Biochemist: What is the starting design, and how does it sit?

Structural biologist: It is an antibody Fv against coenzyme PQQ synthesis protein D (PqqD) from an unclassified Thermococcus.

Target: MEWIYSKKPKVVEGIIAIEEEGKMKLFNPTTGKKHVLNTTGKYIFQLCDGEKTVEDIWKLVVRDFNCSNIKKVKEDVCRFLYLLAKRGYIEFKE

Starting Fv: VH: QVQLVQSGAEVKKPGSSVKVSCKASGYTFSVLNIHWVRQAPGQGLEWIGYIVDQVDLMEYNQKFKDKATITADESTNTAYMELSSLRSEDTAVYYCARLGIFSSYWGQGTLVTVSS VL: DIQMTQSPSTLSASVGDRVTITCSASSSSKLLHWYQQKPGKAPKLLIYTTSSLASGVPARFSGSGSGTEFTLTISSLQPDDFATYYCHQRGVSDWTFGQGTKVEVK

Predicted complex (target, then binder):
């Protein structure tokens, strides 16, 4: 996991994202998979622009959300991004 | 509940400096995250900058990067903003705030008056 | 840098009126907040992320919009609602307030 922090997640081309009242529905037409993101997941997903590192992203989550445990946020963001990559919504650049 | 308590009003001469403090209390967050916002008399809100020292995040509005210096002391849960080379147009109320996505908490404001 | 322009700058209204305030961003905004400020007081968060009511905010307040155009609506103005309203873009590095809209007694 430590190697992942320098990587730059980017939303896969063709992913359909629909915003609904603080949530976001993702659809990958290539895989047929669907996913519903809560407010935090939506925030993280929208940061996946291929320019911000995973480290940049977890620090922004600490900044913008009520954080009681920096280490937990760091781990949770990485786990979430890895899940999105595994399901074909994002890819890690560089 | 969450409180941000700022230092008292200041009257300063042009060319001097001032340091405003903002002590956070009554909340369970482990991370000190403070923004500074000013409001000149009869004017709107201007964002100055923020600090989240625990994760080495800090940014300034370009307009204020040579005017303001924001620091934090995590051991006392206190943020500071120092304004240098004060001029009459720096007369304003200066707020500290915690600006989360779902909520905001603001200090009471500190009036800084710069006059001859 | 994102510029935020509110319209109108001043609005005269009576209790019971429907009040609409607009905010235009110079580029697309996803994290648009609305604040209320009364004289001598710090701002108070009303709406976060375009349309979500902050805790304790009355249901007569609503927000809408997308892209570069956003609206704050007060469905039936109450005496407590005479104040100045600010839109606020927050993002990774663009933290900009609109110039404010003063809602005053007609």
């Amino acid at each position: 996991m430590e190697w992942i922090y320098s990587k730059k997640p980017k939303v896969v081309e063709g992913i359909i994202a629909i915003e609904e009242e603080g949530k976001m529905k993702l659809f990958n037409p290539t895989t047929g998979k669907k996913h519903v993101l809560n407010t935090t997941g939506k925030y993280i997903f929208q940061l996946c622009d291929g320019e911000k590192t995973v480290e940049d992203i977890w620090k922004l989550v600490v900044r913008d959300f009520n954080c009681s445990n920096i280490k937990k946020v760091k781990e949770d963001v990485c786990r979430f991004l890895y899940l999105l990559a595994k399901r074909g919504y994002i890819e890690f650049k560089e | 509940q969450v409180q941000l308590v700022q230092s008292g009003a200041e009257v300063k001469k042009p060319g001097s400096s001032v340091k405003v403090s903002c002590k956070a209390s009554g909340y369970t967050f482990s991370v000190l995250n403070i923004h500074w916002v000013r409001q000149a008399p009869g004017q709107g809100l201007e964002w100055i900058g923020y600090i989240v020292d625990q994760v080495d995040l800090m940014e300034y509005n370009q307009k204020f990067k040579d005017k303001a210096t924001i620091t934090a002391d995590e051991s006392t849960n206190t943020a500071y903003m120092e304004l240098s080379s004060l001029r009459s147009e720096d007369t304003a109320v200066y707020y500290c705030a915690r600006l989360g996505i779902f909520s905001s908490y603001w200090g009471q404001g500190t009036l800084v008056t710069v006059s001859s | 840098d994102i510029q935020m322009t509110q319209s109108p700058s001043t609005l005269s209204a009576s209790v019971g009126d429907r009040v609409t305030i607009t905010c235009s961003a110079s580029s697309s905004s996803k994290l648009l907040h609305w604040y209320q400020q009364k004289p001598g007081k710090a701002p108070k968060l009303l709406i976060y992320t375009t349309s979500s009511l902050a805790s304790g905010v009355p249901a007569r307040f609503s927000g809408s919009g997308s892209g570069t155009e956003f609206t704050l609506t007060i469905s039936s103005l109450q005496p407590d609602d005479f104040a100045t309203y600010y839109c606020h873009q927050r993002g990774v590095s663009d933290w900009t307030f609109g110039q404010g809209t003063k809602v005053e007694v007609k």

The structures are modeled, so every effect on binding is a prediction rather than a measurement. Numbering runs sequentially along each chain.

The Fv sits on a target helix and the loop after it. Heavy-chain N33, Y50, V52 and L57 and light-chain G91, V92 and W95 surround target R63, while light-chain R90 forms a salt bridge with target D64. I'll call the best design so far the parent.

Biochemist: Imagine a candidate with heavy-chain Y50A and light-chain L31T. How does its affinity compare?

Structural biologist: It is predicted to be lower. Y50 hydrogen-bonds to target R63 and lies against it, and L31 touches target Y43. Both smaller replacements lose contact, so either could be responsible.

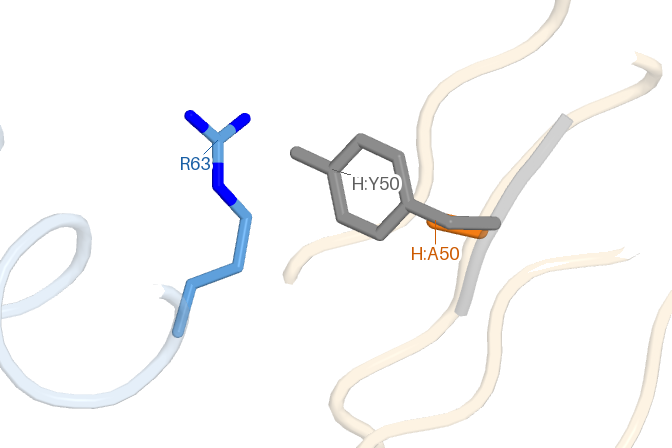
Heavy-chain Y50A by target R63, with the old side chain gray, the new one orange and target residues blue. In every panel, a dashed line is a polar contact in that particular model; a bond that most other predictions lack is treated as absent in the text.

Biochemist: What's the verdict on heavy-chain F29R with light-chain G91L?

Structural biologist: No real change is predicted. Position 29 only grazes the target either way. L91 keeps the backbone hydrogen bond to target R63 and reaches Y43 and L47, without apparent benefit. The parent stays.

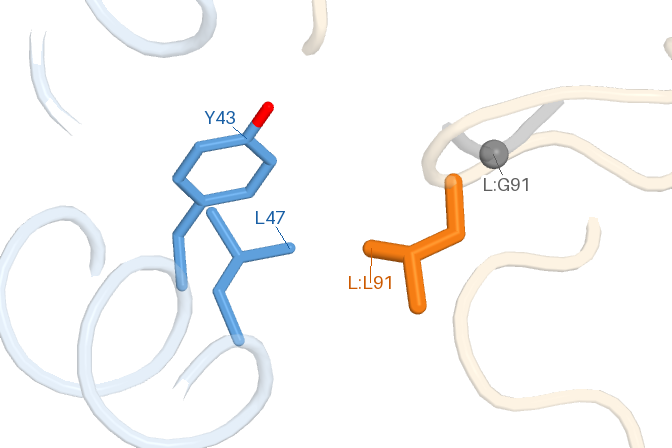
Light-chain G91L with target Y43 and L47.

Biochemist: Would heavy-chain R98L bind any differently?

Structural biologist: Yes, more weakly in the model. R98 only brushes target F65 and N66. Leucine loses that touch, and heavy-chain V31 leaves target C67. Arginine may help shape its own loop, but these faint contacts don't settle it.

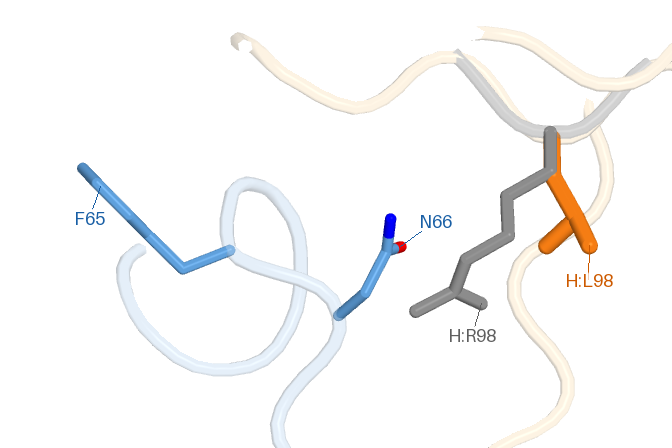
Heavy-chain R98L with target F65 and N66.

Biochemist: Does heavy-chain M58L with light-chain R90H improve affinity?

Structural biologist: Yes, predicted affinity improves, and this becomes the parent. Histidine replaces the salt bridge to target D64 with a hydrogen bond and close packing. Position 58 stays off the target, making histidine the likelier cause, though neither edit is isolated.

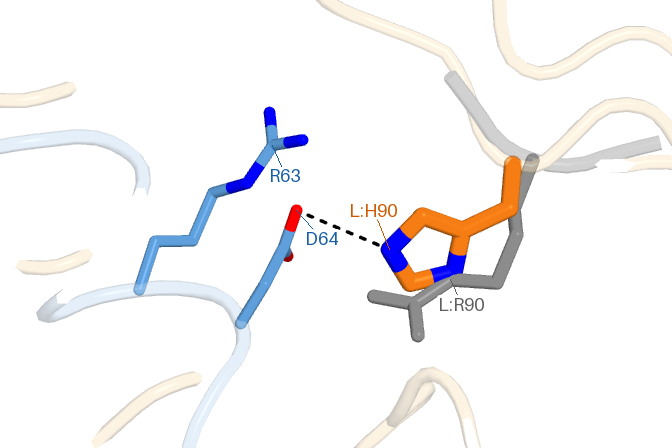
Light-chain R90H with target R63 and D64.

Biochemist: Would heavy-chain N33Q with F102D help or hurt?

Structural biologist: Neither, the model suggests. Glutamine preserves the amide's hydrogen bond to the target R63 backbone. Aspartate gives up F102's contacts with target T39 and F65, which may therefore be dispensable. Neither edit is kept.

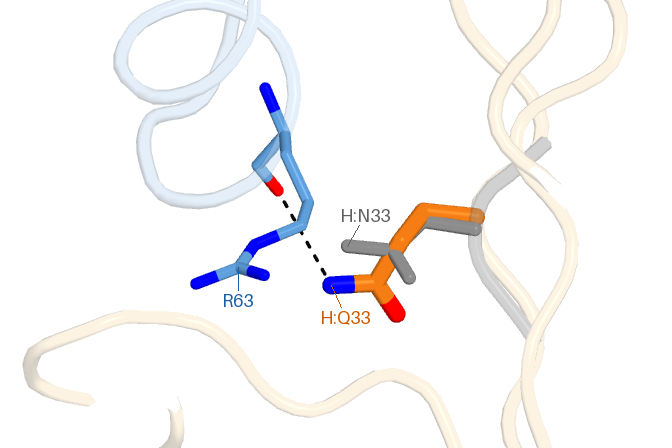
Heavy-chain N33Q with target R63.

Biochemist: Which way does binding move with light-chain L31Y?

Structural biologist: Predicted binding stays flat. Tyrosine still rests on target Y43 and adds a hydrogen bond to Q46, while light-chain V92 loses target L60, perhaps offsetting it. The parent keeps leucine.

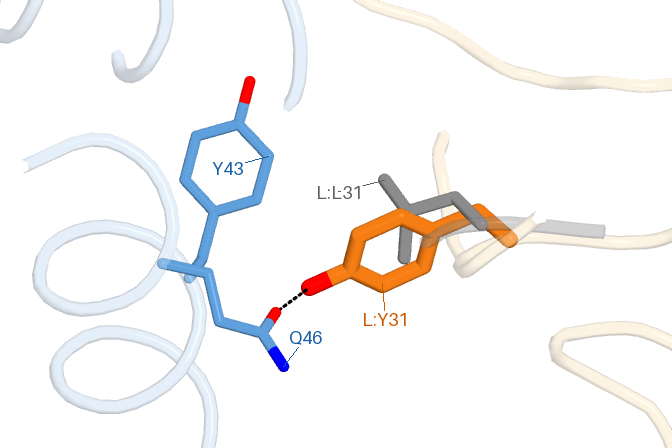
Light-chain L31Y with target Y43 and Q46.

Biochemist: How would a candidate with heavy-chain T28S and V52M compare?

Structural biologist: Its expected affinity is lower. Position 28 remains peripheral. Methionine extends the contact from target R63 to V62, but heavy-chain V55 loses V62 and L57 loses R63. The longer side chain may displace its neighbors.

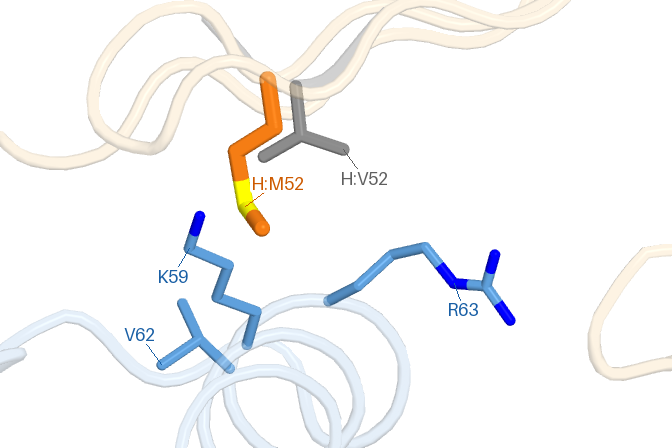
Heavy-chain V52M with target K59, V62 and R63.

Biochemist: And the verdict on heavy-chain V55Y?

Structural biologist: Unfavorable, with far weaker predicted binding. Valine nestles among target W58, K59, V62 and I70. Tyrosine retains only K59 and V62, and heavy-chain L57 loses its contacts too. The ring seems too large for this mostly nonpolar hollow.

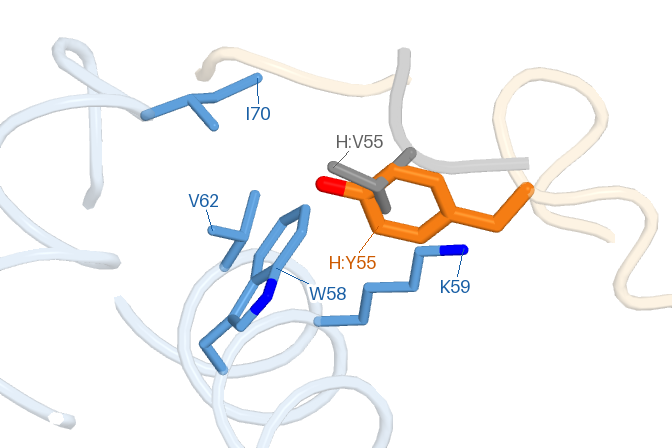
Heavy-chain V55Y with target W58, K59, V62 and I70.

Biochemist: Would heavy-chain N33T with I101R change binding?

Structural biologist: Yes, it is predicted to be much weaker. Threonine loses the hydrogen bond to the target R63 backbone. Arginine keeps isoleucine's contacts with target Y43, D64 and F65 and adds a salt bridge to D64, but light-chain H90 loses its bond there. Competition for D64 may contribute.

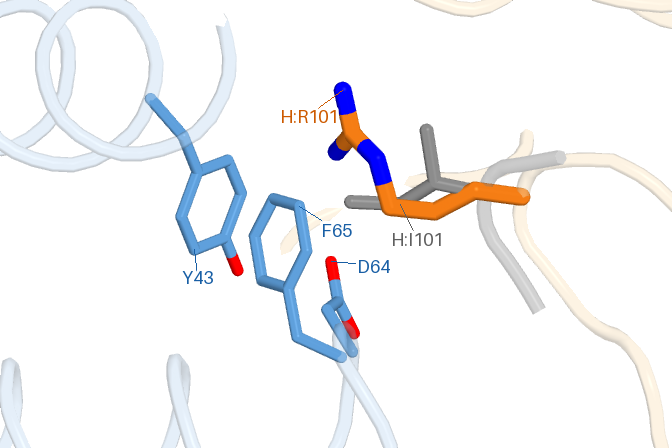
Heavy-chain I101R with target Y43, D64 and F65.

Biochemist: Does affinity improve with heavy-chain Y50W and L57W?

Structural biologist: No, computed affinity drops sharply. W50 touches target R63 without tyrosine's hydrogen bond, and W57 shifts from target K59 and R63 to K59 and L60. Both edits seem to loosen the hold on R63.

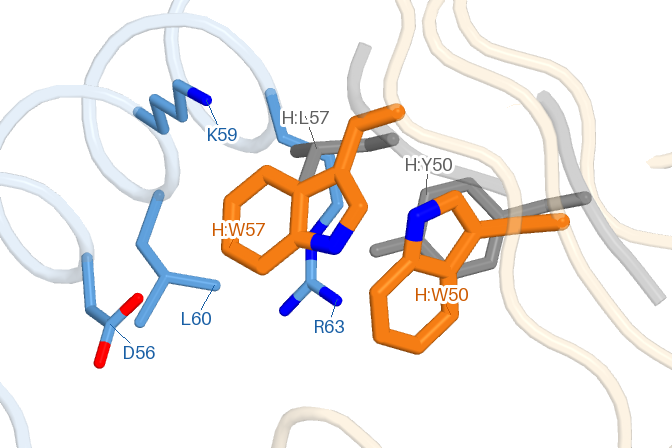
Heavy-chain L57W and Y50W with target D56, K59, L60 and R63.

Biochemist: Would heavy-chain G100L help or hurt?

Structural biologist: It is predicted to help, giving a new parent. Glycine makes no lasting contact, whereas leucine lies against target D64, F65 and N66, apparently filling empty space. Heavy-chain I101 also regains a backbone hydrogen bond to D64 that the start has.

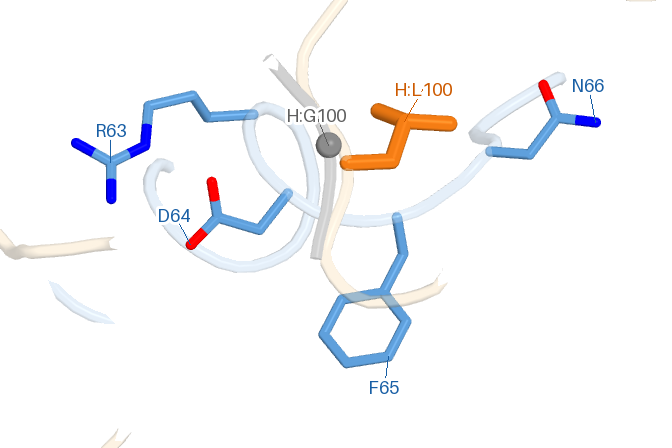
Heavy-chain G100L with target R63, D64, F65 and N66.

Biochemist: Where does binding go with heavy-chain F29G and L100G?

Structural biologist: Downward, in the prediction. Position 29 stays marginal, while G100 surrenders leucine's packing and only skims target D64. Heavy-chain I101 loses its backbone bond again. That fits leucine's value, though F29G may contribute.

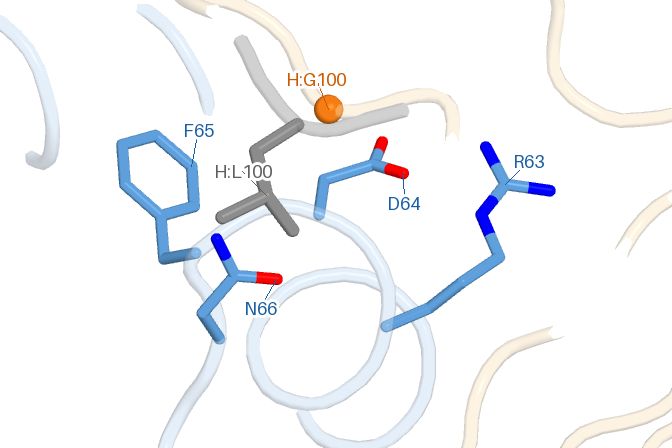
Heavy-chain L100G with target R63, D64, F65 and N66.

Biochemist: Imagine heavy-chain Y50D with L57A. How does that candidate compare?

Structural biologist: Its predicted affinity is far lower. The edits remove side chains that cover target R63 and K59, but the model finds no reliable placement, so the new contacts are unknown.

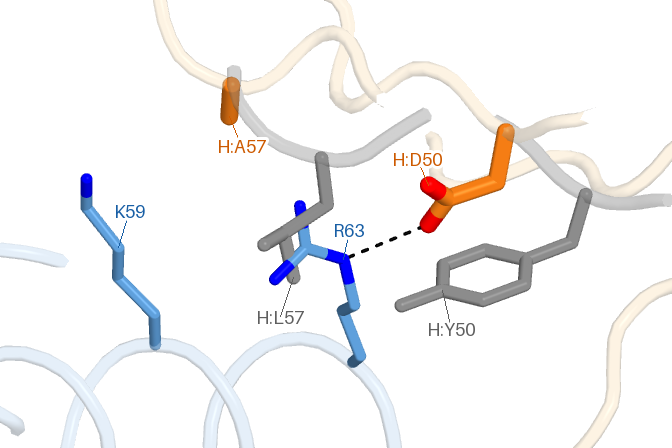
Heavy-chain Y50D and L57A with target K59 and R63.

Biochemist: What's the verdict on light-chain H90G?

Structural biologist: Weaker binding is predicted. Glycine loses both the hydrogen bond and the packing with target D64. With no other edit involved, this supports giving D64 a polar partner here.

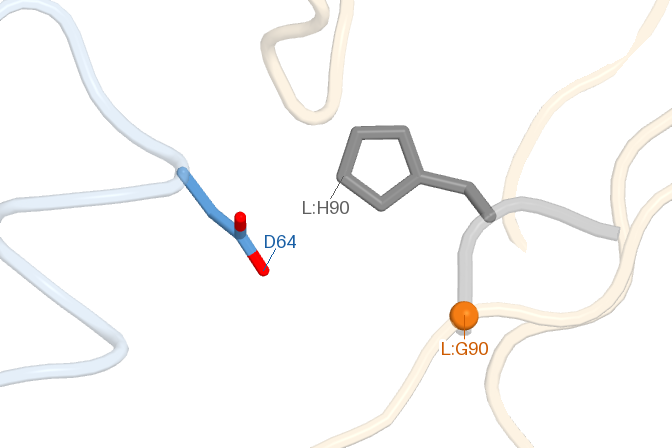
Light-chain H90G with target D64.

Biochemist: Would heavy-chain S30T with L100G bind differently?

Structural biologist: Yes, more weakly by prediction. Threonine moves serine's hydrogen bond from the target S68 backbone to that of C67, and touches S68. Glycine again abandons target D64, F65 and N66, the likelier cost.

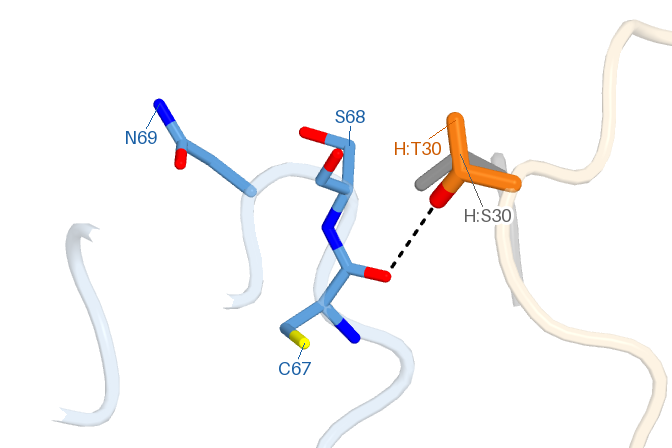
Heavy-chain S30T with target C67, S68 and N69.

Biochemist: Does heavy-chain F29Y with light-chain L31M improve affinity?

Structural biologist: No, modeled affinity holds steady. Y29 loses only glancing contacts with target N66 and C67, and methionine covers target Y43 as leucine does. The parent stands.

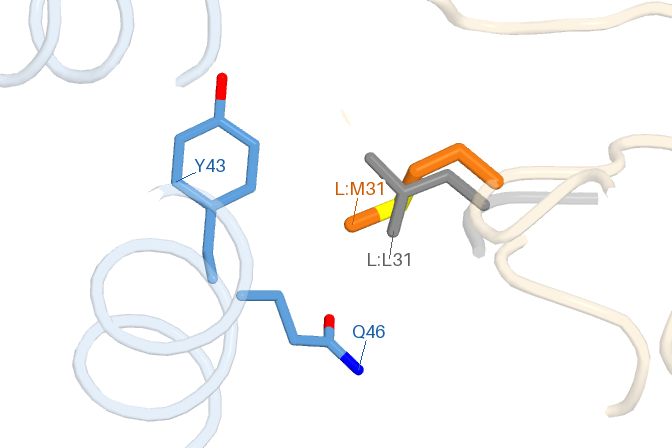
Light-chain L31M with target Y43 and Q46.

Biochemist: Would light-chain L31Y with W95F help or hurt?

Structural biologist: The pair is predicted to help and becomes the parent. Y31 keeps target Y43 and adds packing and a hydrogen bond with Q46. F95 touches target R63 as tryptophan does. Since L31Y alone is neutral on an earlier parent, the smaller ring or the combination may matter, but the contacts don't say which.

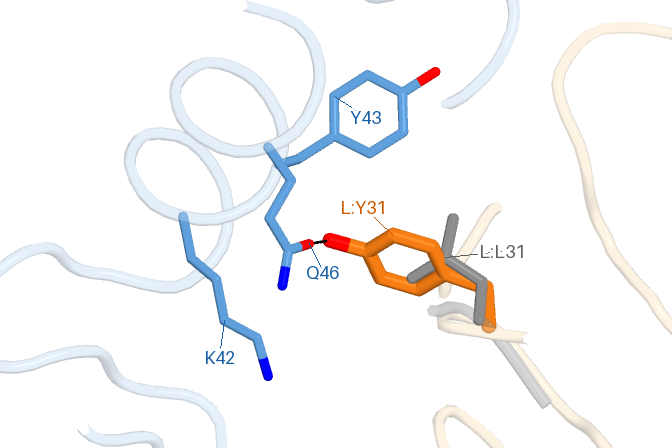
Light-chain L31Y with target K42, Y43 and Q46.

Biochemist: Which design is best overall?

Structural biologist: That candidate, carrying heavy-chain M58L and G100L and light-chain L31Y, R90H and W95F. Its interface is confidently modeled, and its predicted binding is far better than the start's.

Final Fv: VH: QVQLVQSGAEVKKPGSSVKVSCKASGYTFSVLNIHWVRQAPGQGLEWIGYIVDQVDLLEYNQKFKDKATITADESTNTAYMELSSLRSEDTAVYYCARLLIFSSYWGQGTLVTVSS VL: DIQMTQSPSTLSASVGDRVTITCSASSSSKYLHWYQQKPGKAPKLLIYTTSSLASGVPARFSGSGSGTEFTLTISSLQPDDFATYYCHQHGVSDFTFGQGTKVEVK

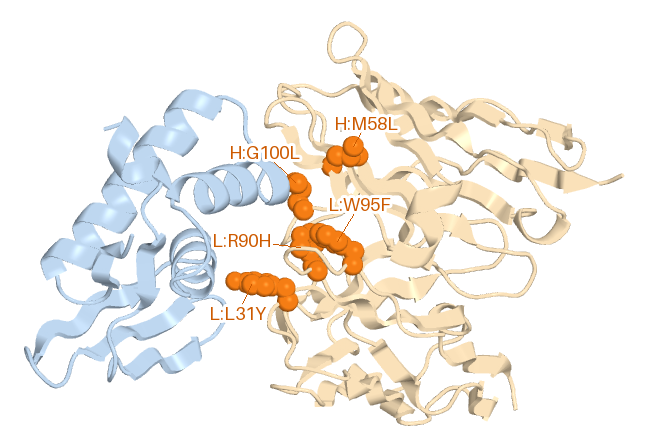
The final complex, with the target pale blue, the binder pale orange and side chains that differ from the start as orange spheres.

Biochemist: So what does this target want from a binder?

Structural biologist: The predictions favor enclosing target R63 with heavy-chain Y50, V52 and L57 and an aromatic at light-chain 95, while an amide at heavy-chain 33 bonds to its backbone. Target D64 suits histidine at light-chain 90. Nonpolar heavy-chain L100 and I101 cover target D64 and F65, and compact V55 fits the hollow by target W58 and I70. Light-chain 31 accepts leucine, methionine or tyrosine against target Y43.

They disfavor tyrosine at heavy-chain 55, leucine at heavy-chain 98, and glycine at heavy-chain 100 or light-chain 90. Replacing heavy-chain Y50, V52, L57 or I101 also looks risky, though that evidence comes from paired edits. An added contact, even a salt bridge, is no guarantee of better predicted binding, especially when neighbors lose theirs.